Designing a minibinder against a two-component system response regulator

The target is a two-component system response regulator, with this sequence: MTDRLSIVVVEPDRDRAELIAASLDHAGDYNIHIVAESSRVARTIAEYNPDVVLIDVASPSRDALEELALASGPMDRPVAMFVDQSDDGLTKAAIEAGLSAYVVNGLRADRLKPVLDAAITRFHMFQSMRKELEATKKALEERKLIDRAKGILMKARGLDEDAAYALLRKTAMDQGRKVVDVAQALVTTAGLLS

The starting binder has this sequence: GDDETLKIIKAFLKEFQKEAKEMKKEVIEEGNEEDMEEKHKEALEFLDAFLDMADEIFDKFDNQPGGITEEELKEIMKRFLNR

The two are predicted to dock like this:
Amino acid sequence: MTDRLSIVVVEPDRDRAELIAASLDHAGDYNIHIVAESSRVARTIAEYNPDVVLIDVASPSRDALEELALASGPMDRPVAMFVDQSDDGLTKAAIEAGLSAYVVNGLRADRLKPVLDAAITRFHMFQSMRKELEATKKALEERKLIDRAKGILMKARGLDEDAAYALLRKTAMDQGRKVVDVAQALVTTAGLLS
Amino acid sequence: GDDETLKIIKAFLKEFQKEAKEMKKEVIEEGNEEDMEEKHKEALEFLDAFLDMADEIFDKFDNQPGGITEEELKEIMKRFLNR
């Protein structure tokens, strides 16, 4: 029960939707939910919280592409979009929307599984890289903040660096706060007094 | 996959590369006097590995006949993630 991927398929044409669902059922064990109307995409995403969104749209306007992508939550799961034709403007919109796959020349049943698998793998690899980069950035910013707070204490209290850090840690412990939060408060207060 | 999907991938990697370069520049320029803490050194090692990965990917995008394949991209990124 726990390993069935939940897929929302956005497809306005009933006959194509049935073909897509049949192809996916043949390709694997999935929970498939069809959405025919673009206005219902956001509600369906909120209701089902799918693992993947597949969008089949023949000739979207740039605004329609952006709205469909946004409603699908591409930061939370892989979103793959199939279009019949594209241009530089639509490609730019797909890039800005954060799609995990953007396939031109229409949706083909024999390409659904490969595109699905590639989009999932790609999304998770990029999410892992983003998380690491963001964690590294946060660590560096927190270090800068603590270093600034230590500097303030060293100057104001005549402490060496180790003693200043020990004071920050003790203050945080006494207040039930993180060291970085105490450092932020000190830096903010000192900035007001400068 | 399709040429259009690879354009999306390239754009994402360019934004990550830009961010990593800016972070590395800040780390170097902020002039850790003499004492780099372990986390600071770990950050530089990560950023260097990330930028090496990005350079390899862009070299294949730009200089390899036919560009990079999906399999090559996956292999390079997996190597980085498993470093």
């Amino acid at each position: 029960m726990t390993d069935r991927l939940s897929i929302v398929v956005v497809e306005p044409d009933r006959d194509r939707a049935e073909l897509i669902a049949a192809s996916l059922d043949h390709a694997g064990d999935y929970n498939i939910h069809i959405v025919a109307e673009s206005s219902r995409v956001a509600r369906t995403i909120a209701e089902y919280n799918p693992d993947v969104v597949l969008i089949d749209v023949a000739s979207p306007s740039r605004d329609a592409l952006e709205e469909l992508a946004l409603a699908s939550g591409p930061m939370d799961r892989p979103v793959a979009m199939f279009v019949d034709q594209s241009d530089d403007g639509l490609t730019k919109a797909a890039i800005e929307a954060g799609l995990s796959a953007y396939v031109v020349n229409g949706l083909r049943a024999d390409r659904l599984k490969p595109v699905l698998d590639a989009a999932i793998t790609r999304f998770h690899m990029f999410q892992s890289m983003r998380k690491e980069l963001e964690a590294t950035k946060k660590a560096l910013e927190e270090r800068k903040l603590i270093d600034r707070a230590k500097g303030i204490l060293m100057k104001a209290r005549g402490l060496d660096e180790d003693a200043a850090y020990a004071l920050l840690r003790k203050t945080a412990m006494d207040q039930g706060r993180k060291v970085v939060d105490v450092a932020q408060a000190l830096v903010t207060t000192a900035g007001l007094l400068s | 996959g399709d040429d259009e999907t690879l354009k999306i991938i390239k754009a994402f990697l360019k934004e990550f590369q830009k961010e990593a370069k800016e972070m590395k520049k800040e780390v170097i320029e902020e002039g850790n006097e003499e004492d780099m803490e372990e986390k600071h050194k770990e950050a530089l090692e990560f950023l260097d590995a990330f930028l090496d990965m990005a350079d390899e990917i862009f070299d294949k995008f730009d200089n390899q006949p036919g560009g990079i394949t999906e399999e090559e991209l996956k292999e390079i990124m997996k190597r980085f993630l498993n470093r």

All structures and shifts in binding described here are computed, not measured.

With the starting binder as the reference, what do the changes I9L, E37D and L81M do? Computed binding stays about level, so the reference is kept. Binder Leu9 rests against target Arg122 and Phe126 as isoleucine did, and binder Asp37 keeps the salt bridge to target Arg143. Binder Met81 still meets target Ser128 but lets go of Met125. These swaps largely preserve side-chain character, which may be why they are tolerated.

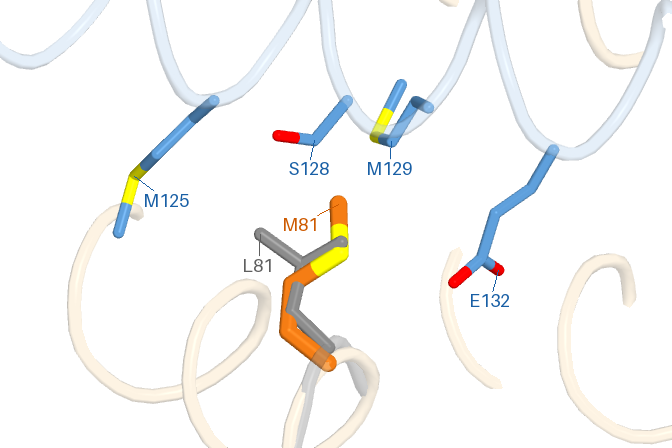
L81M is shown with the old side chain in gray, the new one in orange, and target Met125, Ser128, Met129 and Glu132 in blue. Only one of the repeated predictions is pictured each time, with dashes for its possible hydrogen bonds; only those that persist from model to model count as bonds in the text.

What happens with F50M, E70N and F80N? By the model, the design is less likely to bind, and it is set aside. Both binder phenylalanines lay against target Met129; Met50 keeps that contact, but polar Asn80 does not. Binder Asn70 offers target Arg122 a hydrogen bond in place of a salt bridge. Thinner hydrophobic cover and the lost charge pair are both plausible causes.

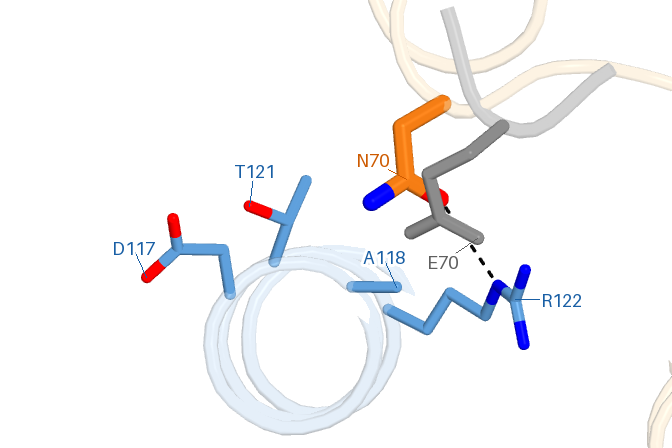
E70N appears near target Asp117, Ala118, Thr121 and Arg122, with the old binder overlaid on the new pose.

How does the pair F50E and K74R fare? Computed binding drops sharply, and neither change is kept. Binder Glu50 only grazes target Met129, where phenylalanine sat firmly, and binder Arg74 finds no lasting partner. Since the old lysine had little contact to lose, the likelier cost is replacing a ring with a charge beside a nonpolar target side chain.

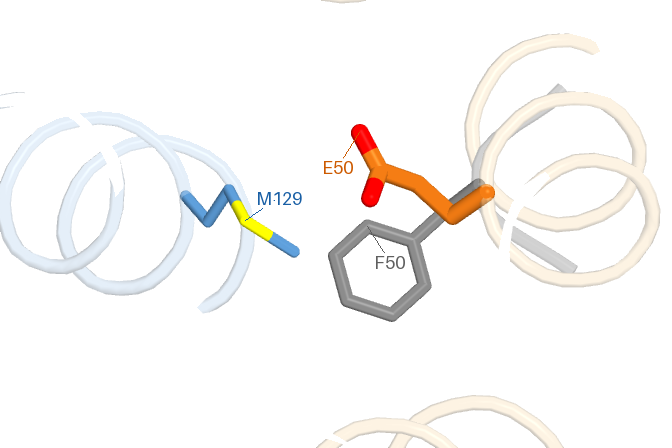
F50E is shown beside target Met129.

What follows from V27I and F46K? The model sees no real difference in binding, and the reference stands. Binder Ile27 leans on target Leu140 just as valine did. Binder Lys46 gives up most of the ring's contact with target Glu132, Leu133 and Thr136, but binder Leu47 and Phe80 now reach target Thr136 and Glu132, respectively, and may compensate.

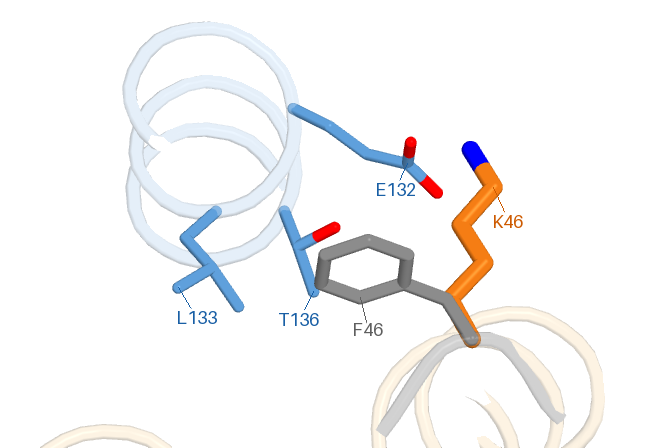
F46K is drawn with target Glu132, Leu133 and Thr136.

What if E4D and R83N are made together? Computed binding goes down, so both are dropped. In the binder's first helix, the shorter Asp4 still touches target Tyr102 but loses Val104 and the hydrogen bond to Thr91. At the binder's tail, Asn83 gives up the salt bridge to target Glu132. Reach may matter at one site and charge at the other, though this round cannot separate them.

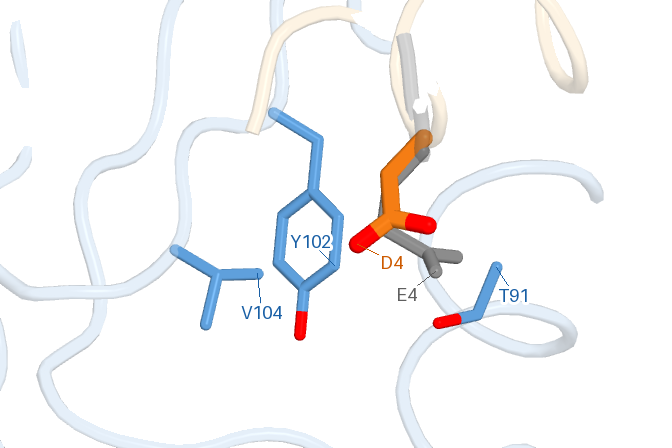
E4D is shown with target Thr91, Tyr102 and Val104.

What do A43L and F46L, both in the binder's second helix, do? They make binding less likely in the model and are not carried forward. Binder Leu43 meets target Thr136 and Ala139 instead of Leu140, while binder Leu46 only skims the surface that phenylalanine covered. Because the round with Lys46 tolerated losing that ring, extra bulk at position 43 is a reasonable suspect.

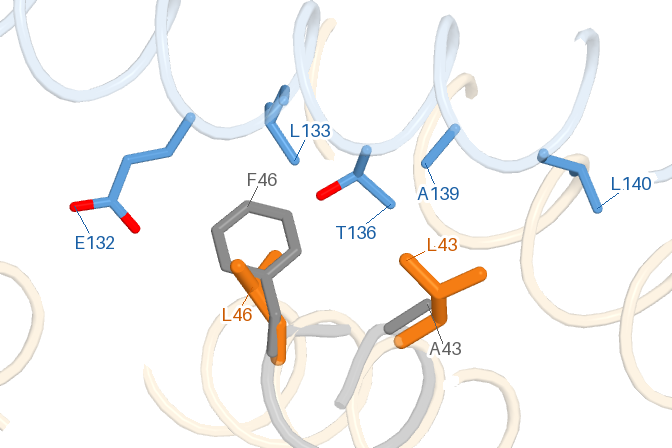
F46L and A43L appear with target Glu132, Leu133, Thr136, Ala139 and Leu140.

How does the design respond to T5Y, A20I and E26R? There is a large fall in computed binding, leaving the reference in place. Binder Thr5 made a hydrogen bond to the backbone of target Tyr102, in a strand. Tyrosine loses it and lies against target Ser100 and Arg122, while neighbouring binder residues also lose contacts, suggesting that the ring is too big here. Binder Ile20 gains contact with target Leu133, but binder Arg26 forfeits the salt bridge to target Lys144, so the damage may be shared.

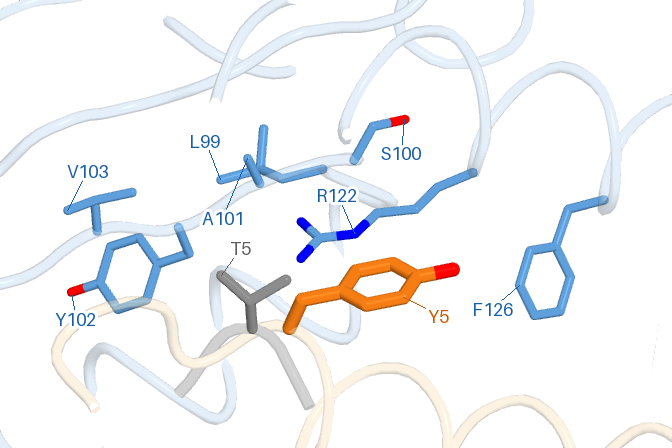
T5Y is shown with target Leu99 through Val103, Arg122 and Phe126.

What comes of D2V and L47W? The design is far less likely to bind, by the model, and is discarded. In the reference, binder Asp2 brushes the target strand from Tyr102 to Val104, and binder Leu47 brushes target Leu133. The altered binder cannot be placed reliably on the target, so contacts cannot explain the result.

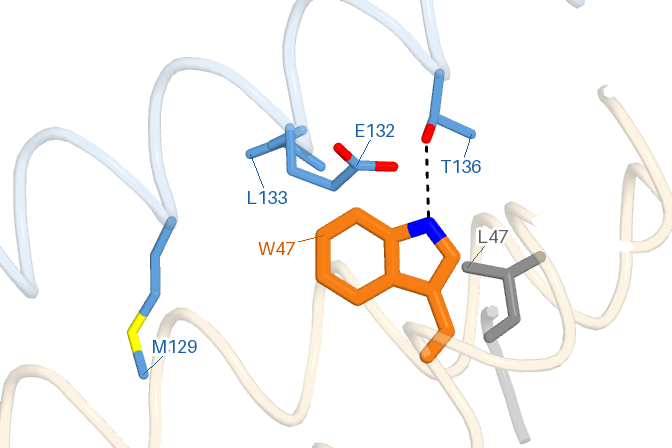
L47W is drawn with target Met129, Glu132, Leu133 and Thr136.

What is the effect of T5S and F12R? Computed binding goes up greatly, and this design becomes the reference. Binder Ser5 keeps the hydrogen bond to the backbone of target Tyr102 and adds one between the two backbones, perhaps because a smaller side chain allows a closer approach. Binder Arg12 still lies against target Phe126 and now hydrogen-bonds to the backbone of target Gly98 and Leu99. Arginine seems suited to this spot, with a hydrocarbon stem for the ring and a polar tip for the loop, although neither change is tested alone.

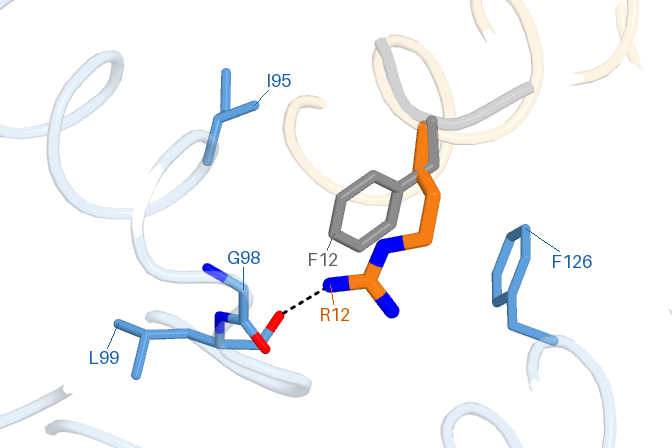
F12R is shown with target Ile95, Gly98, Leu99 and Phe126.

With Ser5 and Arg12 now in the binder, what do F16K, E37D and K74N do? Computed binding hardly moves, and the changes are left behind. Binder Lys16 keeps contact with target Phe126 and Met129, probably through its long stem, but loses Arg130. Binder Asp37 loses the salt bridge to target Arg143, which binder Glu30 takes over, and binder Asn74 hydrogen-bonds to target Arg122. The gains and losses may cancel.

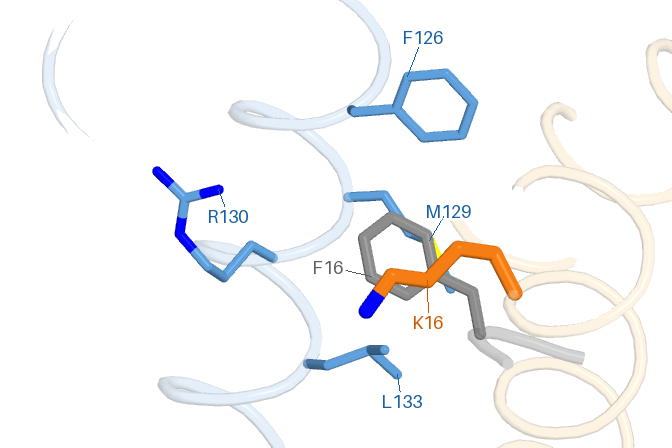
F16K appears with target Phe126, Met129, Arg130 and Leu133.

How do S5I, F16G and K74F compare with the reference? The model rates binding as less likely, so none is adopted. Binder Ile5 loses the hydrogen bonds to target Tyr102 and meets Ser100 and Arg122 instead, much as tyrosine did. Binder Gly16 abandons target Phe126, Met129 and Arg130, and glycine also tends to destabilize helices. Binder Phe74 adds contact with target Arg122, apparently without making up the difference.

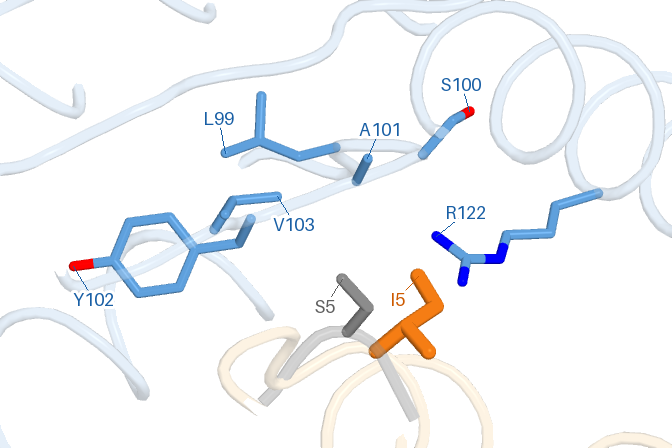
S5I is drawn with target Leu99 through Val103 and Arg122.

What about F16M, G31F and K74D? Computed binding rises, and all three join the reference. Flexible binder Met16 keeps the ring's contacts with target Phe126, Met129 and Arg130 and extends to Leu133. In the third helix, binder Asp74 joins Glu70 in forming a salt bridge to target Arg122. Binder Phe31, in a loop, makes only glancing contact with target Asp147, so the other two changes offer the readier explanation.

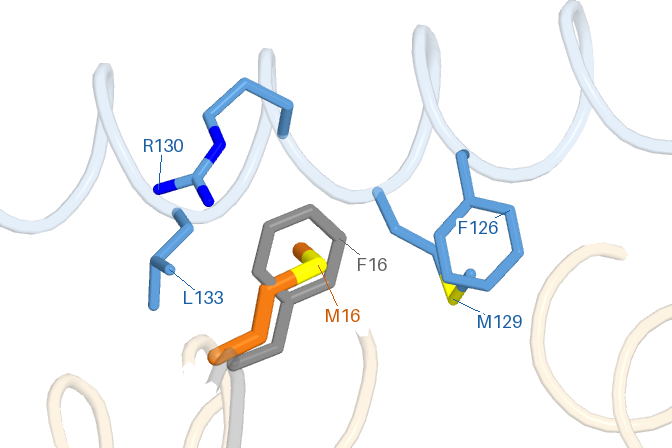
F16M is shown with target Phe126, Met129, Arg130 and Leu133.

Where do E30Y, E70R and R83Y lead? Computed binding goes down steeply, and the reference holds. Each change removes a salt bridge: binder position 30 with target Lys144, position 70 with target Arg122, and position 83 with target Glu132. Binder Arg70 also puts a positive charge beside target Arg122. The result suggests that these charge pairs matter as a group, without showing which matters most.

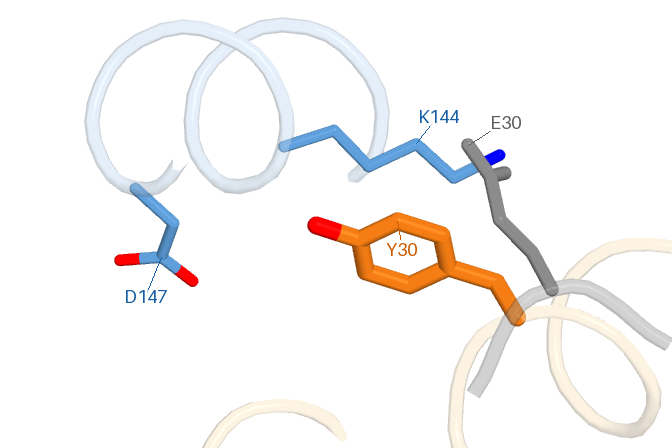
E30Y appears beside target Lys144 and Asp147.

What happens when A20L is combined with E26A? Binding becomes much less likely, by the model, and the pair is rejected. Binder Leu20 presses against target Leu133 while binder Met16 loses its contact there, and binder Ala26 gives up only a faint touch on target Lys144. These small shifts do not readily explain so large a fall. Crowding at position 20 would also fit the round with A20I, but both rounds removed binder Glu26 too.

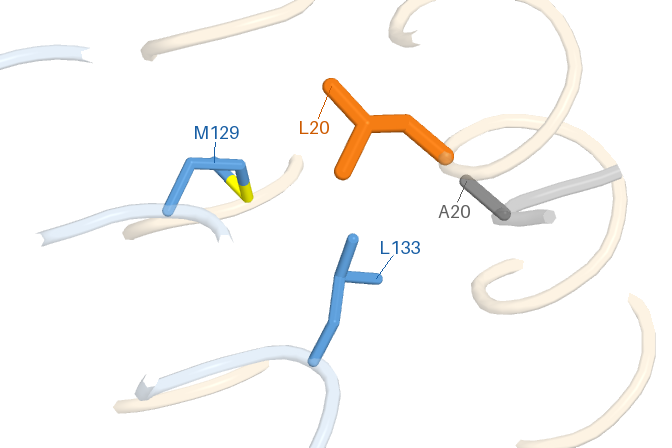
A20L is shown with target Met129 and Leu133.

How do R12F, F31E and F46Y fare together? Computed binding declines, so the reference is unchanged. Binder Glu31 gains a salt bridge to target Arg143, and binder Tyr46 adds hydrogen bonds to the backbone of target Met129 and Leu133. However, binder Phe12 loses the bonds to target Gly98 and Leu99, and binder Met16 and Phe50 part from target Phe126 and Met129, respectively. The decline fits a useful role for Arg12, though it does not isolate one.

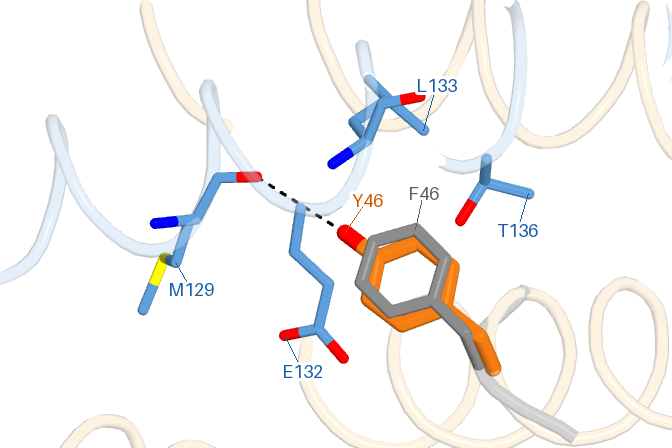
F46Y is drawn with target Met129, Glu132, Leu133 and Thr136.

The best design overall carries T5S, F12R, F16M, G31F and K74D. Its interface is confidently predicted, and by the model it is far more likely to bind than the starting binder. Its sequence is: GDDESLKIIKARLKEMQKEAKEMKKEVIEEFNEEDMEEKHKEALEFLDAFLDMADEIFDKFDNQPGGITEEELDEIMKRFLNR

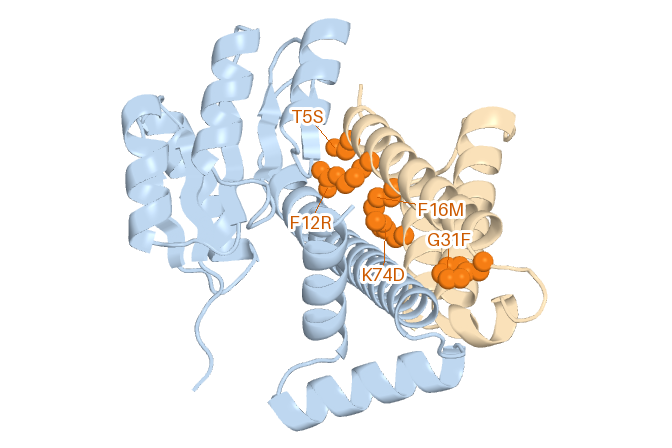
The whole final complex shows the target in pale blue, the binder in pale orange, and side chains that differ from the start as orange spheres.

Against this target, the predictions favor a binder that hydrogen-bonds to exposed backbone, with a small serine at position 5 for target Tyr102 and an arginine at position 12 for target Gly98 and Leu99. They also favor nonpolar cover along the target helix bearing Phe126, Met129, Leu133 and Leu140, supplied by binder residues such as Met16, Met23, Phe50 and Phe80. Around that surface they favor complementary charges: acidic binder residues at 70 and 74 for target Arg122, glutamate at 30 for target Lys144, and arginine at 83 for target Glu132.

Because the changes came in groups, advice on any single position is an inference. With that limit, the predictions favor avoiding bulk at binder positions 5, 20 and 43, glycine at 16, a negative charge at 50 and a positive charge at 70, and they favor leaving binder Glu4 and Glu26 in place.